Shikimate kinase phosphorylates shikimate on the route to the aromatic amino acids. The target here is the enzyme from an unclassified Micavibrio, and the sequence may cover just one domain of the protein.

Target sequence: MLSQLIVRCMSMNIHKPIILIGMMGAGKTHIGRMLAQNLSLSFYDSDKVIEEKAAMSIPEIFTRFGEEKFRSSESSTIKQLIEQGASVIATGGGAILDEQSFSYMKDNAIVIWVRAPLDLIWERVKTATHRPLLQEENPYQKLQDIYAAREHLYQQAPLIFENHGHATQEEVKSFINLLSAHINEANV

The site is formed mostly by helices and loops, and it mixes hydrophobic side chains with charged ones. The binder is a 66-residue minibinder with three helices.

Starting binder sequence: MVKISDFSKDEREYMSMFIRAYDRYEKSKGDDENDSKAREMLSEAAMIYYLYFGSEGLKKLLAYAQ

Computed backbone of the complex, before any changes:
Amino acid sequence: MLSQLIVRCMSMNIHKPIILIGMMGAGKTHIGRMLAQNLSLSFYDSDKVIEEKAAMSIPEIFTRFGEEKFRSSESSTIKQLIEQGASVIATGGGAILDEQSFSYMKDNAIVIWVRAPLDLIWERVKTATHRPLLQEENPYQKLQDIYAAREHLYQQAPLIFENHGHATQEEVKSFINLLSAHINEANV
Amino acid sequence: MVKISDFSKDEREYMSMFIRAYDRYEKSKGDDENDSKAREMLSEAAMIYYLYFGSEGLKKLLAYAQ
Repeated sequence: MLSQLIVRCMSMNIHKPIILIGMMGAGKTHIGRMLAQNLSLSFYDSDKVIEEKAAMSIPEIFTRFGEEKFRSSESSTIKQLIEQGASVIATGGGAILDEQSFSYMKDNAIVIWVRAPLDLIWERVKTATHRPLLQEENPYQKLQDIYAAREHLYQQAPLIFENHGHATQEEVKSFINLLSAHINEANV
Repeated sequence: MVKISDFSKDEREYMSMFIRAYDRYEKSKGDDENDSKAREMLSEAAMIYYLYFGSEGLKKLLAYAQ
């Protein structure tokens, strides 16, 4: 009686990529891998794909080619990953800054904002350095400024994953129920 | 060789986020999950520094970090 319906709900019928947006250090890669595992989808880190295609690190891309080249590569890489089919894609914190690319994500993927408290993100950025003269510096204000500049873009995501620490399998499975409801409503 | 004294006070304020991320990134190579977290932080820090100090500024910073 319910077994066919339950199988359809449990399979999720994910036909569109899932894209994770959010601040650096919010947990997009960790949560993205867990989502992909639970949904039996491939996982991609778009920044890693960019570096593999360029055969160089992102700072090297910036120094050799500039921001415009990086953003162009980022946008084309995300579009390519979307067009490959259903997957989970973690994006860099600034991926939403390109208006055309972000519009494409919203139109062609399920966008999820992975939101973490700034204090949690700060603890991840606050890594000690071996360089004593820099140990006294505190870039927390810069982190706040970045968040303030981007929050209104992240808020455009239809779904939010609240990350309060180390996301658990229970939290991810609970979120998948919200994701299922979102997909079923959109198909109506 | 690039030394800390080659950076202005303003540069040192912005370079701190990059240097912390770079040191973490170098230490995390070979660990997939930590490598991904460090890469994300490093690319953001690089973009921020680039916006203020351009590609020549970032070249100097990268040379210092290496």

Every structure and every verdict on binding here comes from computation, not from experiment. Each design is made by mutating the parent sequence, meaning the best binder so far, and is compared with it.

## E40H

What happens when histidine replaces the binder's Glu40, which lies in helix 2, rests against the target's Met24 and forms a salt bridge with its Lys28?

E40H is predicted to be tolerated, with little change either way, and the parent sequence stays as it is. His40 gives up the old contacts, hydrogen bonds to the target's Asp45 and Asp47, and touches its Thr91. The new polar contacts probably make up for the lost salt bridge.

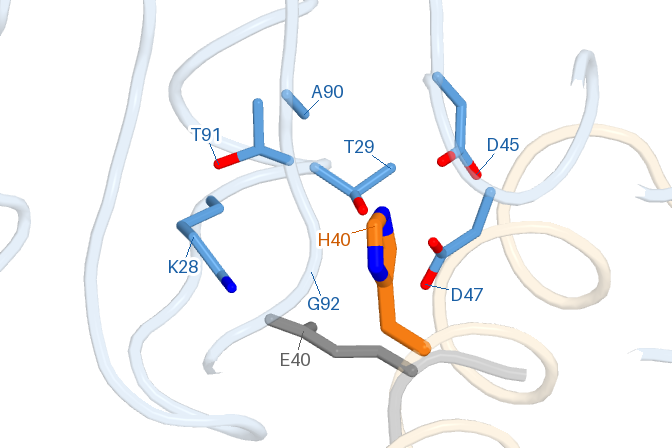
E40H is shown with the old side chain in gray, the new one in orange and the target in blue, including Lys28, Asp45, Asp47 and Thr91. These views use one predicted model apiece and draw its polar contacts as dashes; the text counts only contacts that most of the models share.

## R20L and A46M

The binder's Arg20, in helix 1, hydrogen bonds to the backbone of the target's Leu134, while its Ala46, in helix 2, sits against the target's Pro59. How do R20L and A46M fare together?

The design is expected to be a much weaker binder and is set aside. The model cannot place it reliably, so its contacts are unknown. Leucine cannot make arginine's side-chain hydrogen bond, and methionine may crowd a space suited to alanine, but either could be responsible.

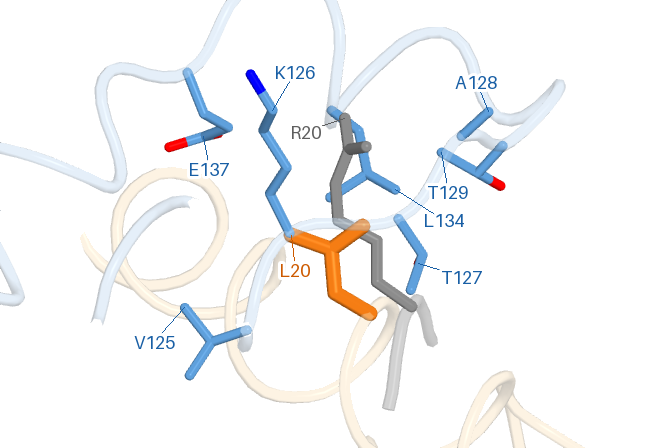
R20L is shown near the target's Lys126, Thr129, Leu134 and Glu137.

## S36E, I48F and Y50F

In binder helix 2, Ser36 touches the target's Thr29, Ile48 meets its Ile146, and Tyr50 lies against its Phe62, Gly66 and Glu67. What do S36E, I48F and Y50F do as a set?

They come out behind in the prediction and are not kept. No dependable docked arrangement emerges. Added bulk at binder positions 36 and 48, or the missing hydroxyl at 50, might be the cause.

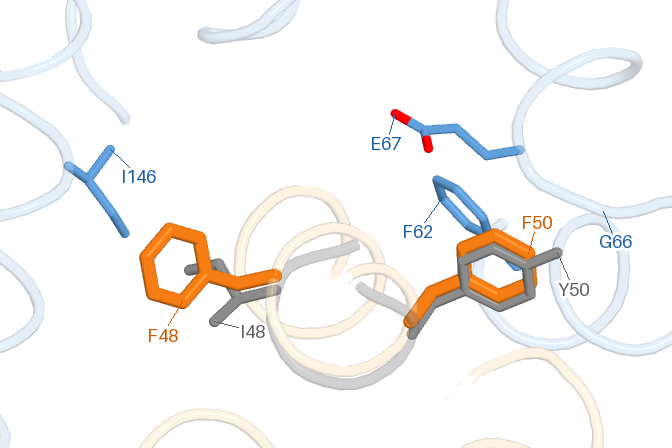
Y50F and I48F are shown with the target's Phe62, Gly66, Glu67 and Ile146.

## D23P and L62A

Asp23, in binder helix 1, hydrogen bonds to the target's Thr129 and pairs with its Arg131. Leu62, in binder helix 3, only grazes the target's Glu60 and Thr63. What follows from D23P with L62A?

The pair is predicted to be severely damaging and is dropped. The binder's placement becomes uncertain. Proline is the likelier culprit, since it removes the carboxylate and tends to disrupt a helix, although L62A is not tested separately.

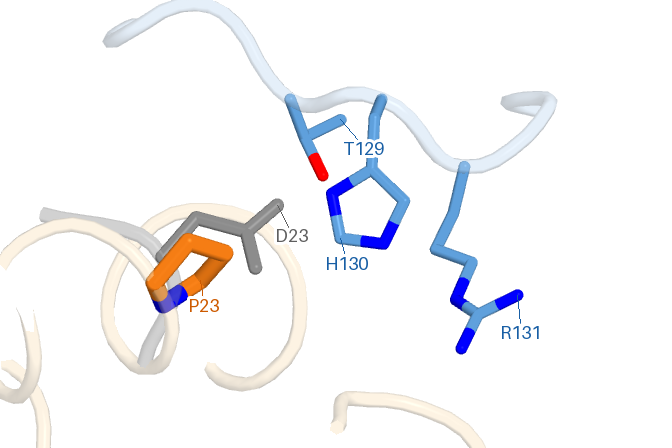
D23P is shown beside the target's Thr129, His130 and Arg131.

## E40R and S55K

The binder's Glu40 contacts the target's Met24 and Lys28, and its Ser55, in helix 3, touches the target's Thr63. What is the effect of making both positive, with E40R and S55K?

This design underperforms badly in silico, and the parent sequence is unchanged. There is no trustworthy model of the complex to inspect. Arginine may be too long for its space and could be repelled by the target's Lys28, but the longer side chain at binder position 55 may also contribute.

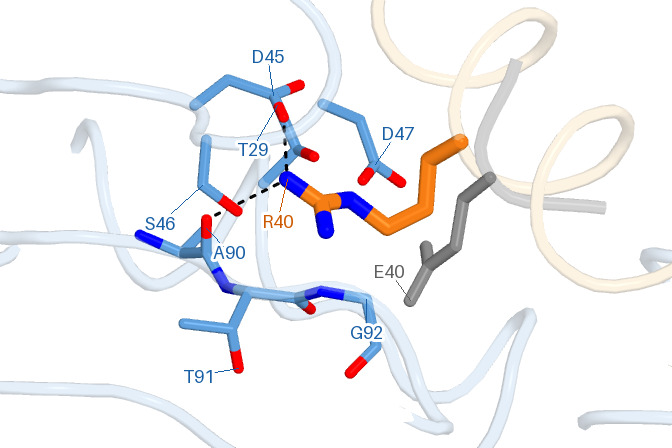
E40R is shown among the target's Thr29, Asp45, Asp47 and Thr91.

## E40D and M41V

Next to the binder's Glu40, with its contacts to the target's Met24 and Lys28, Met41 leans on the target's Arg124. What comes of shortening both, through E40D and M41V?

The combination is predicted to be advantageous and becomes the parent sequence. Asp40 retains both contacts and adds a hydrogen bond to the backbone of the target's Gly25, despite lying near the like-charged Asp47 of the target. Val41 nestles against the target's Met24 and Val125. The shorter side chains may fit this region more snugly, though their contributions cannot be separated.

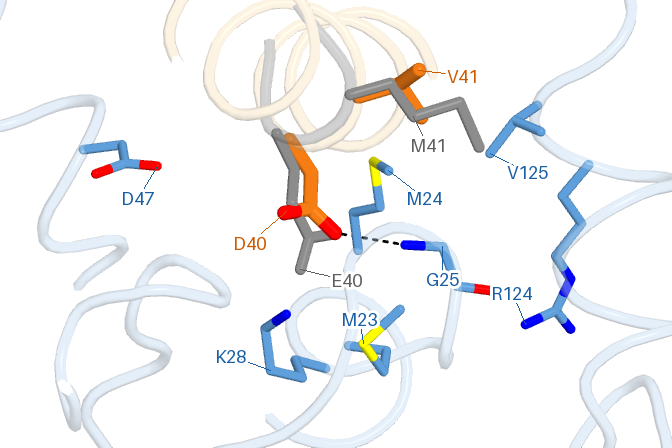
E40D and M41V are shown with the target's Met24, Gly25, Lys28, Asp47, Arg124 and Val125.

## D40W

The binder's Asp40 now engages the target's Met24, Gly25 backbone and Lys28. How does D40W change the picture?

A far weaker binder is expected, so aspartate stays. Trp40 hydrogen bonds to the target's Thr29 and lies against its Asp45, Asp47 and Ala90 through Gly92, abandoning the former partners. Because histidine is tolerated in place of glutamate here, lost charge is probably not the whole explanation. A large, mostly nonpolar ring seems a poor match for this polar spot.

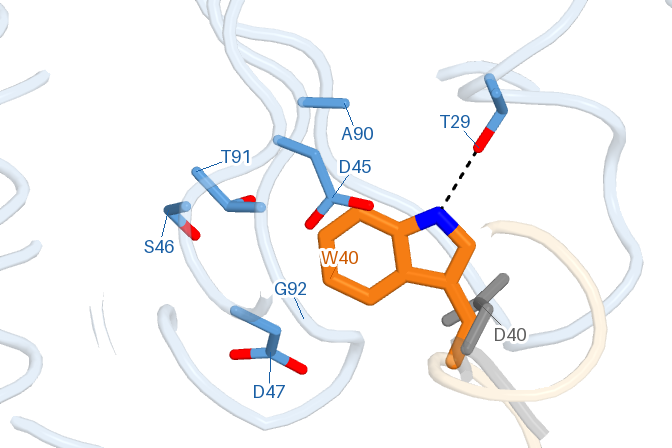
D40W is shown with the target's Thr29, Asp45, Asp47, Ala90, Thr91 and Gly92.

## K37E

Lys37, in binder helix 2, has no consistent contact with the target. What does reversing its charge with K37E do?

K37E comes out ahead in the prediction and is carried forward. Glu37 merely brushes the target's Thr29 and His30, and the binder's Ser43 loses a hydrogen bond to the target's Asp47, so the contacts do not explain the gain. A negative charge may better suit a region containing the target's Lys28 and Arg33.

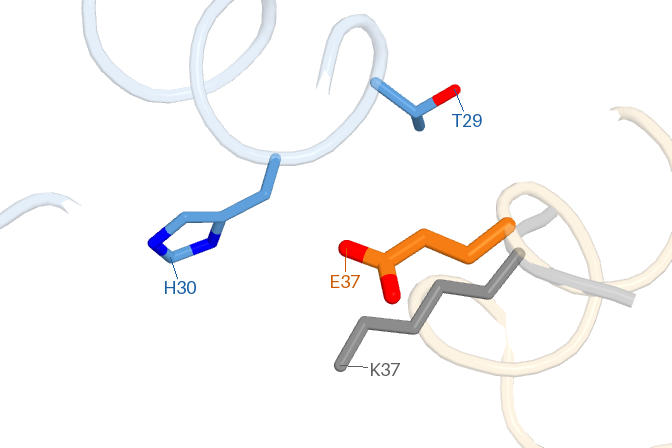
K37E is shown next to the target's Thr29 and His30.

## E44S and K59I

Glu44, in binder helix 2, touches the target's Met24 and Gly93, hydrogen bonds to the backbone of Gly93 and Gly94, and forms a salt bridge with the target's Arg150. Lys59, in binder helix 3, rests on the target's Thr63. What happens with E44S and K59I?

The prediction puts this design far behind, and it is discarded. Ser44 retains only the Met24 contact. Ile59 still meets Thr63, although the binder's Ser55 no longer does. Losing the glutamate's polar network is the most plausible cause, as serine is short and uncharged, but K59I may share the blame.

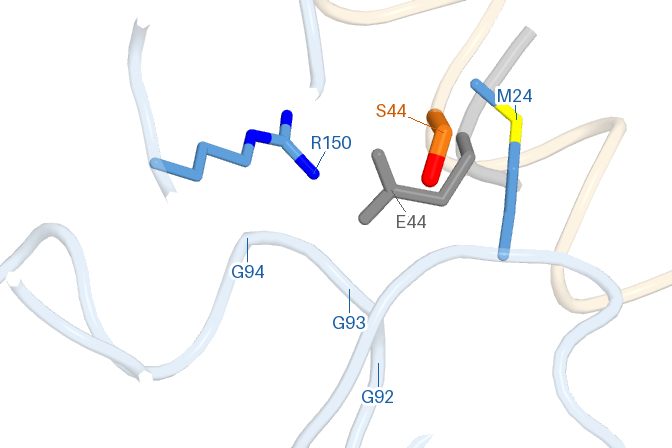
E44S is shown with the target's Met24, Gly93, Gly94 and Arg150.

## M47L

Met47, in binder helix 2, lies against the target's Phe62. What difference does M47L make?

It is predicted to be tolerated, with no clear gain, so methionine remains. Leu47 touches the target's Phe62 and Glu67, and the binder's Ala46 also reaches Phe62. Either hydrophobic side chain appears able to cover the aromatic ring.

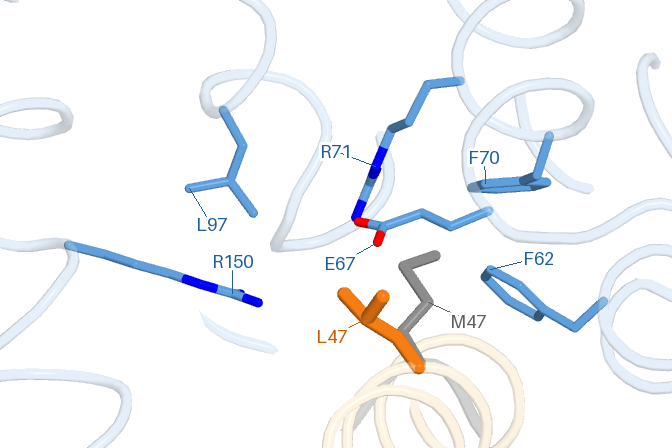
M47L is shown with the target's Phe62, Glu67, Phe70 and Leu97.

## I4L and L51R

In the current parent sequence, Ile4 in the binder's N-terminal loop makes no lasting target contact, and Leu51 in helix 2 just skims the target's Glu67. How do I4L and L51R perform?

Together they outperform the parent sequence in silico, and both are adopted. Leu4 lightly touches the target's Leu134. Arg51 forms a salt bridge with the target's Glu67, though it also approaches the target's positive Arg71. The new charge pair is a plausible source of the gain, but neither mutation is tested alone.

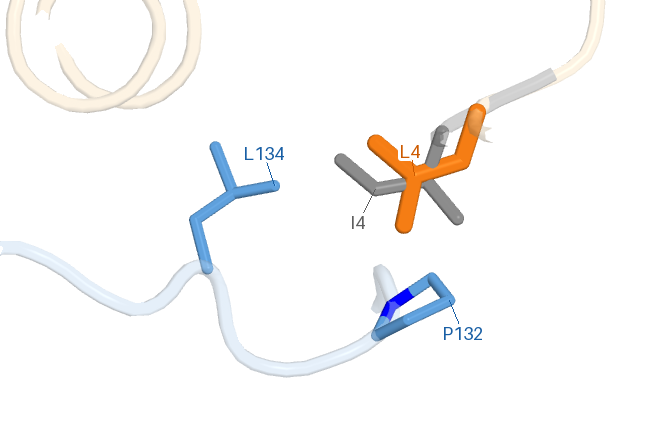
I4L is shown near the target's Pro132 and Leu134.

## F18N and K59E

Phe18, in binder helix 1, rests against the target's Pro59, and the binder's Lys59 touches the target's Thr63. What results from F18N with K59E?

These mutations are predicted to be highly damaging and are left behind. The binder shifts, leaving Asn18 with faint contact to the target's Ala128 and Thr129, while Glu59 stays on Thr63. The binder's Ser43 regains its hydrogen bond to the target's Asp47, but binder residues Tyr14, Met17 and Ile19 lose contact with the target's Lys142, Met24 and Arg131, respectively. The phenylalanine may help seat helix 1, although the charge reversal could matter too.

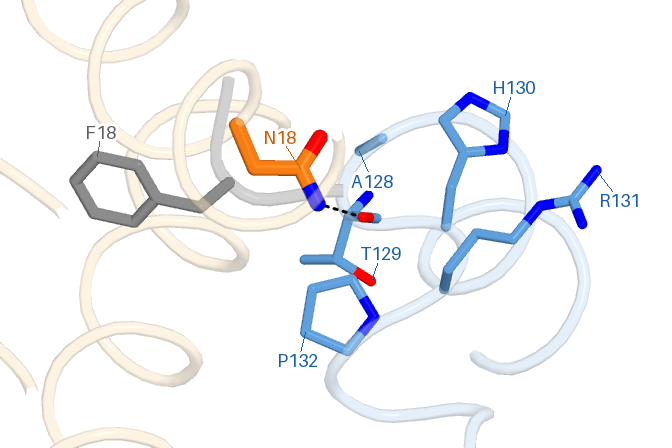
F18N is shown with the old binder laid onto the new pose, near the target's Ala128, Thr129 and Arg131.

## E13R, Y14N and S55A

In binder helix 1, Glu13 has only glancing contact with the target's Gln135, Glu137 and Lys142, and Tyr14 leans on that same lysine. The binder's Ser55 sits by the target's Thr63. What do E13R, Y14N and S55A bring?

The design is expected to be a stronger binder and takes over as the parent sequence. Arg13 makes a backbone-to-backbone hydrogen bond with the target's Glu137, Asn14 hydrogen bonds to Lys142, and Ala55 keeps the Thr63 contact. The binder's Met17 leaves the target's Met24 and gains a backbone hydrogen bond to its Glu136. Helix 1 may sit better against this acidic loop, but no single mutation can be credited.

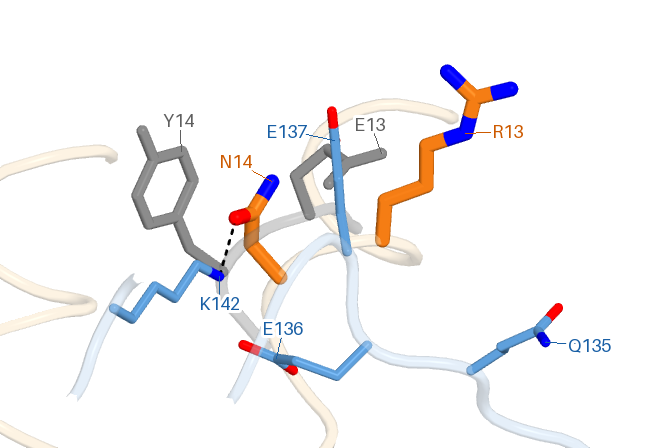
E13R and Y14N are shown with the target's Gln135, Glu136, Glu137 and Lys142.

## E33D and A46G

In binder helix 2, Glu33 touches and hydrogen bonds to the target's His30, and Ala46 contacts its Pro59 and Phe62. What is the effect of trimming both with E33D and A46G?

The design underperforms in silico and is not retained. Asp33 trades His30 for a salt bridge with the target's Arg33, and Gly46 scarcely reaches Phe62. The binder's Ser16 and Leu58 gain contacts with the target's Glu136 and Pro59, respectively, but its Arg13 loses the backbone bond to the target's Glu137. Glycine may cost both packing and helix stability, though E33D could also play a part.

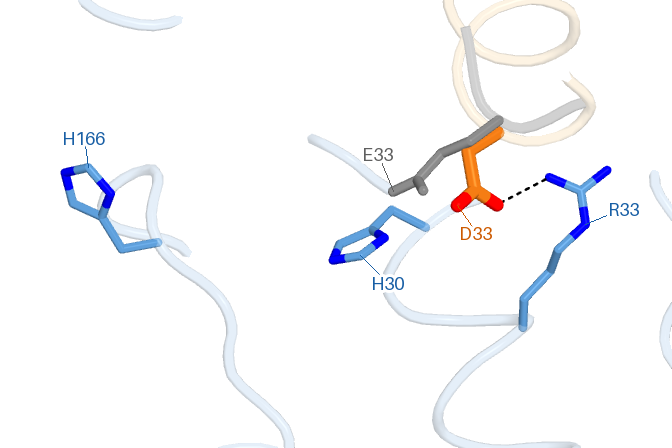
E33D is shown with the target's His30, Arg33 and His166.

## M17R and K59Y

The binder's Met17 hydrogen bonds through its backbone to the target's Glu136, and its Lys59 lies on the target's Thr63. Where do M17R and K59Y lead?

A weaker binder is expected, so the parent sequence stands. Arg17 forms a salt bridge with the target's Glu136, touches its Lys142 and hydrogen bonds to its Pro139 backbone. The binder's Arg20 also pairs with Glu136, and Tyr59 remains on Thr63. However, the binder's Ser16 loses a backbone hydrogen bond to Glu136, and its Glu44 loses hold of the target's Gly93. These losses may outweigh the new salt bridges, though which mutation causes them is unclear.

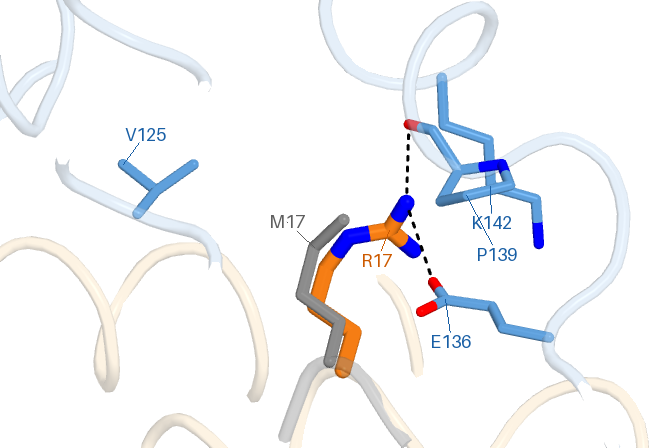
M17R is shown with the target's Val125, Glu136, Pro139 and Lys142.

## The best design overall

The best design carries I4L, E13R, Y14N, K37E, E40D, M41V, L51R and S55A. It is predicted to be a much stronger binder than the starting design, and its interface is modelled with confidence.

Final binder sequence: MVKLSDFSKDERRNMSMFIRAYDRYEKSKGDDENDSEARDVLSEAAMIYYRYFGAEGLKKLLAYAQ

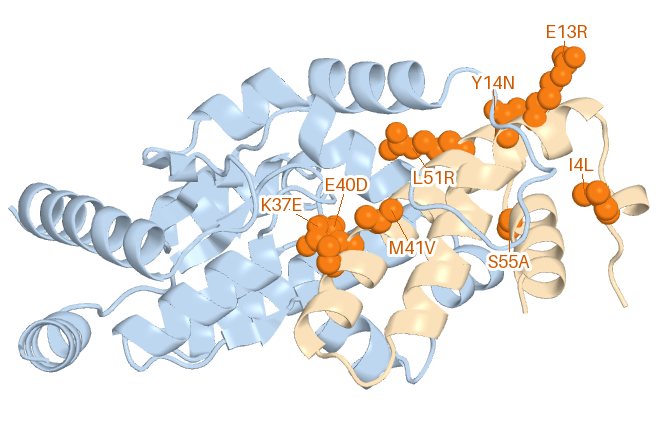
The whole final complex is shown with the target in pale blue, the binder in pale orange and the side chains that differ from the start as orange spheres.

## What this target wants from a binder

The predictions favor an interface centered on binder helix 2, with acidic side chains at 40 and 44. Aspartate at 40 pairs with the target's Lys28, and glutamate at 44 reaches its Arg150 and the backbone of Gly93 and Gly94. Nearby, glutamate is preferred to lysine at binder position 37, and valine at 41 fits against the target's Met24 and Val125. The binder's Arg39 meets the target's Asp45 and Glu51, and its Arg51 meets the target's Glu67.

The target's Pro59 and Phe62 are covered by hydrophobic binder residues, including Phe18, Leu42, Ala46 and either methionine or leucine at 47, with a small alanine at 55 beside the target's Thr63. In helix 1, the favored design keeps Asp23 against the target's Thr129 and Arg131, Asn14 against its Lys142, and backbone hydrogen bonds to its Glu136 and Glu137.

The clearest thing to avoid, by these predictions, is tryptophan at binder position 40. Arginine at 40, proline at 23, serine at 44, asparagine at 18, leucine at 20, and methionine or glycine at 46 are also suspect, although each appears only alongside another mutation. New salt bridges do not guarantee better predicted binding, particularly when existing backbone hydrogen bonds are lost along the way.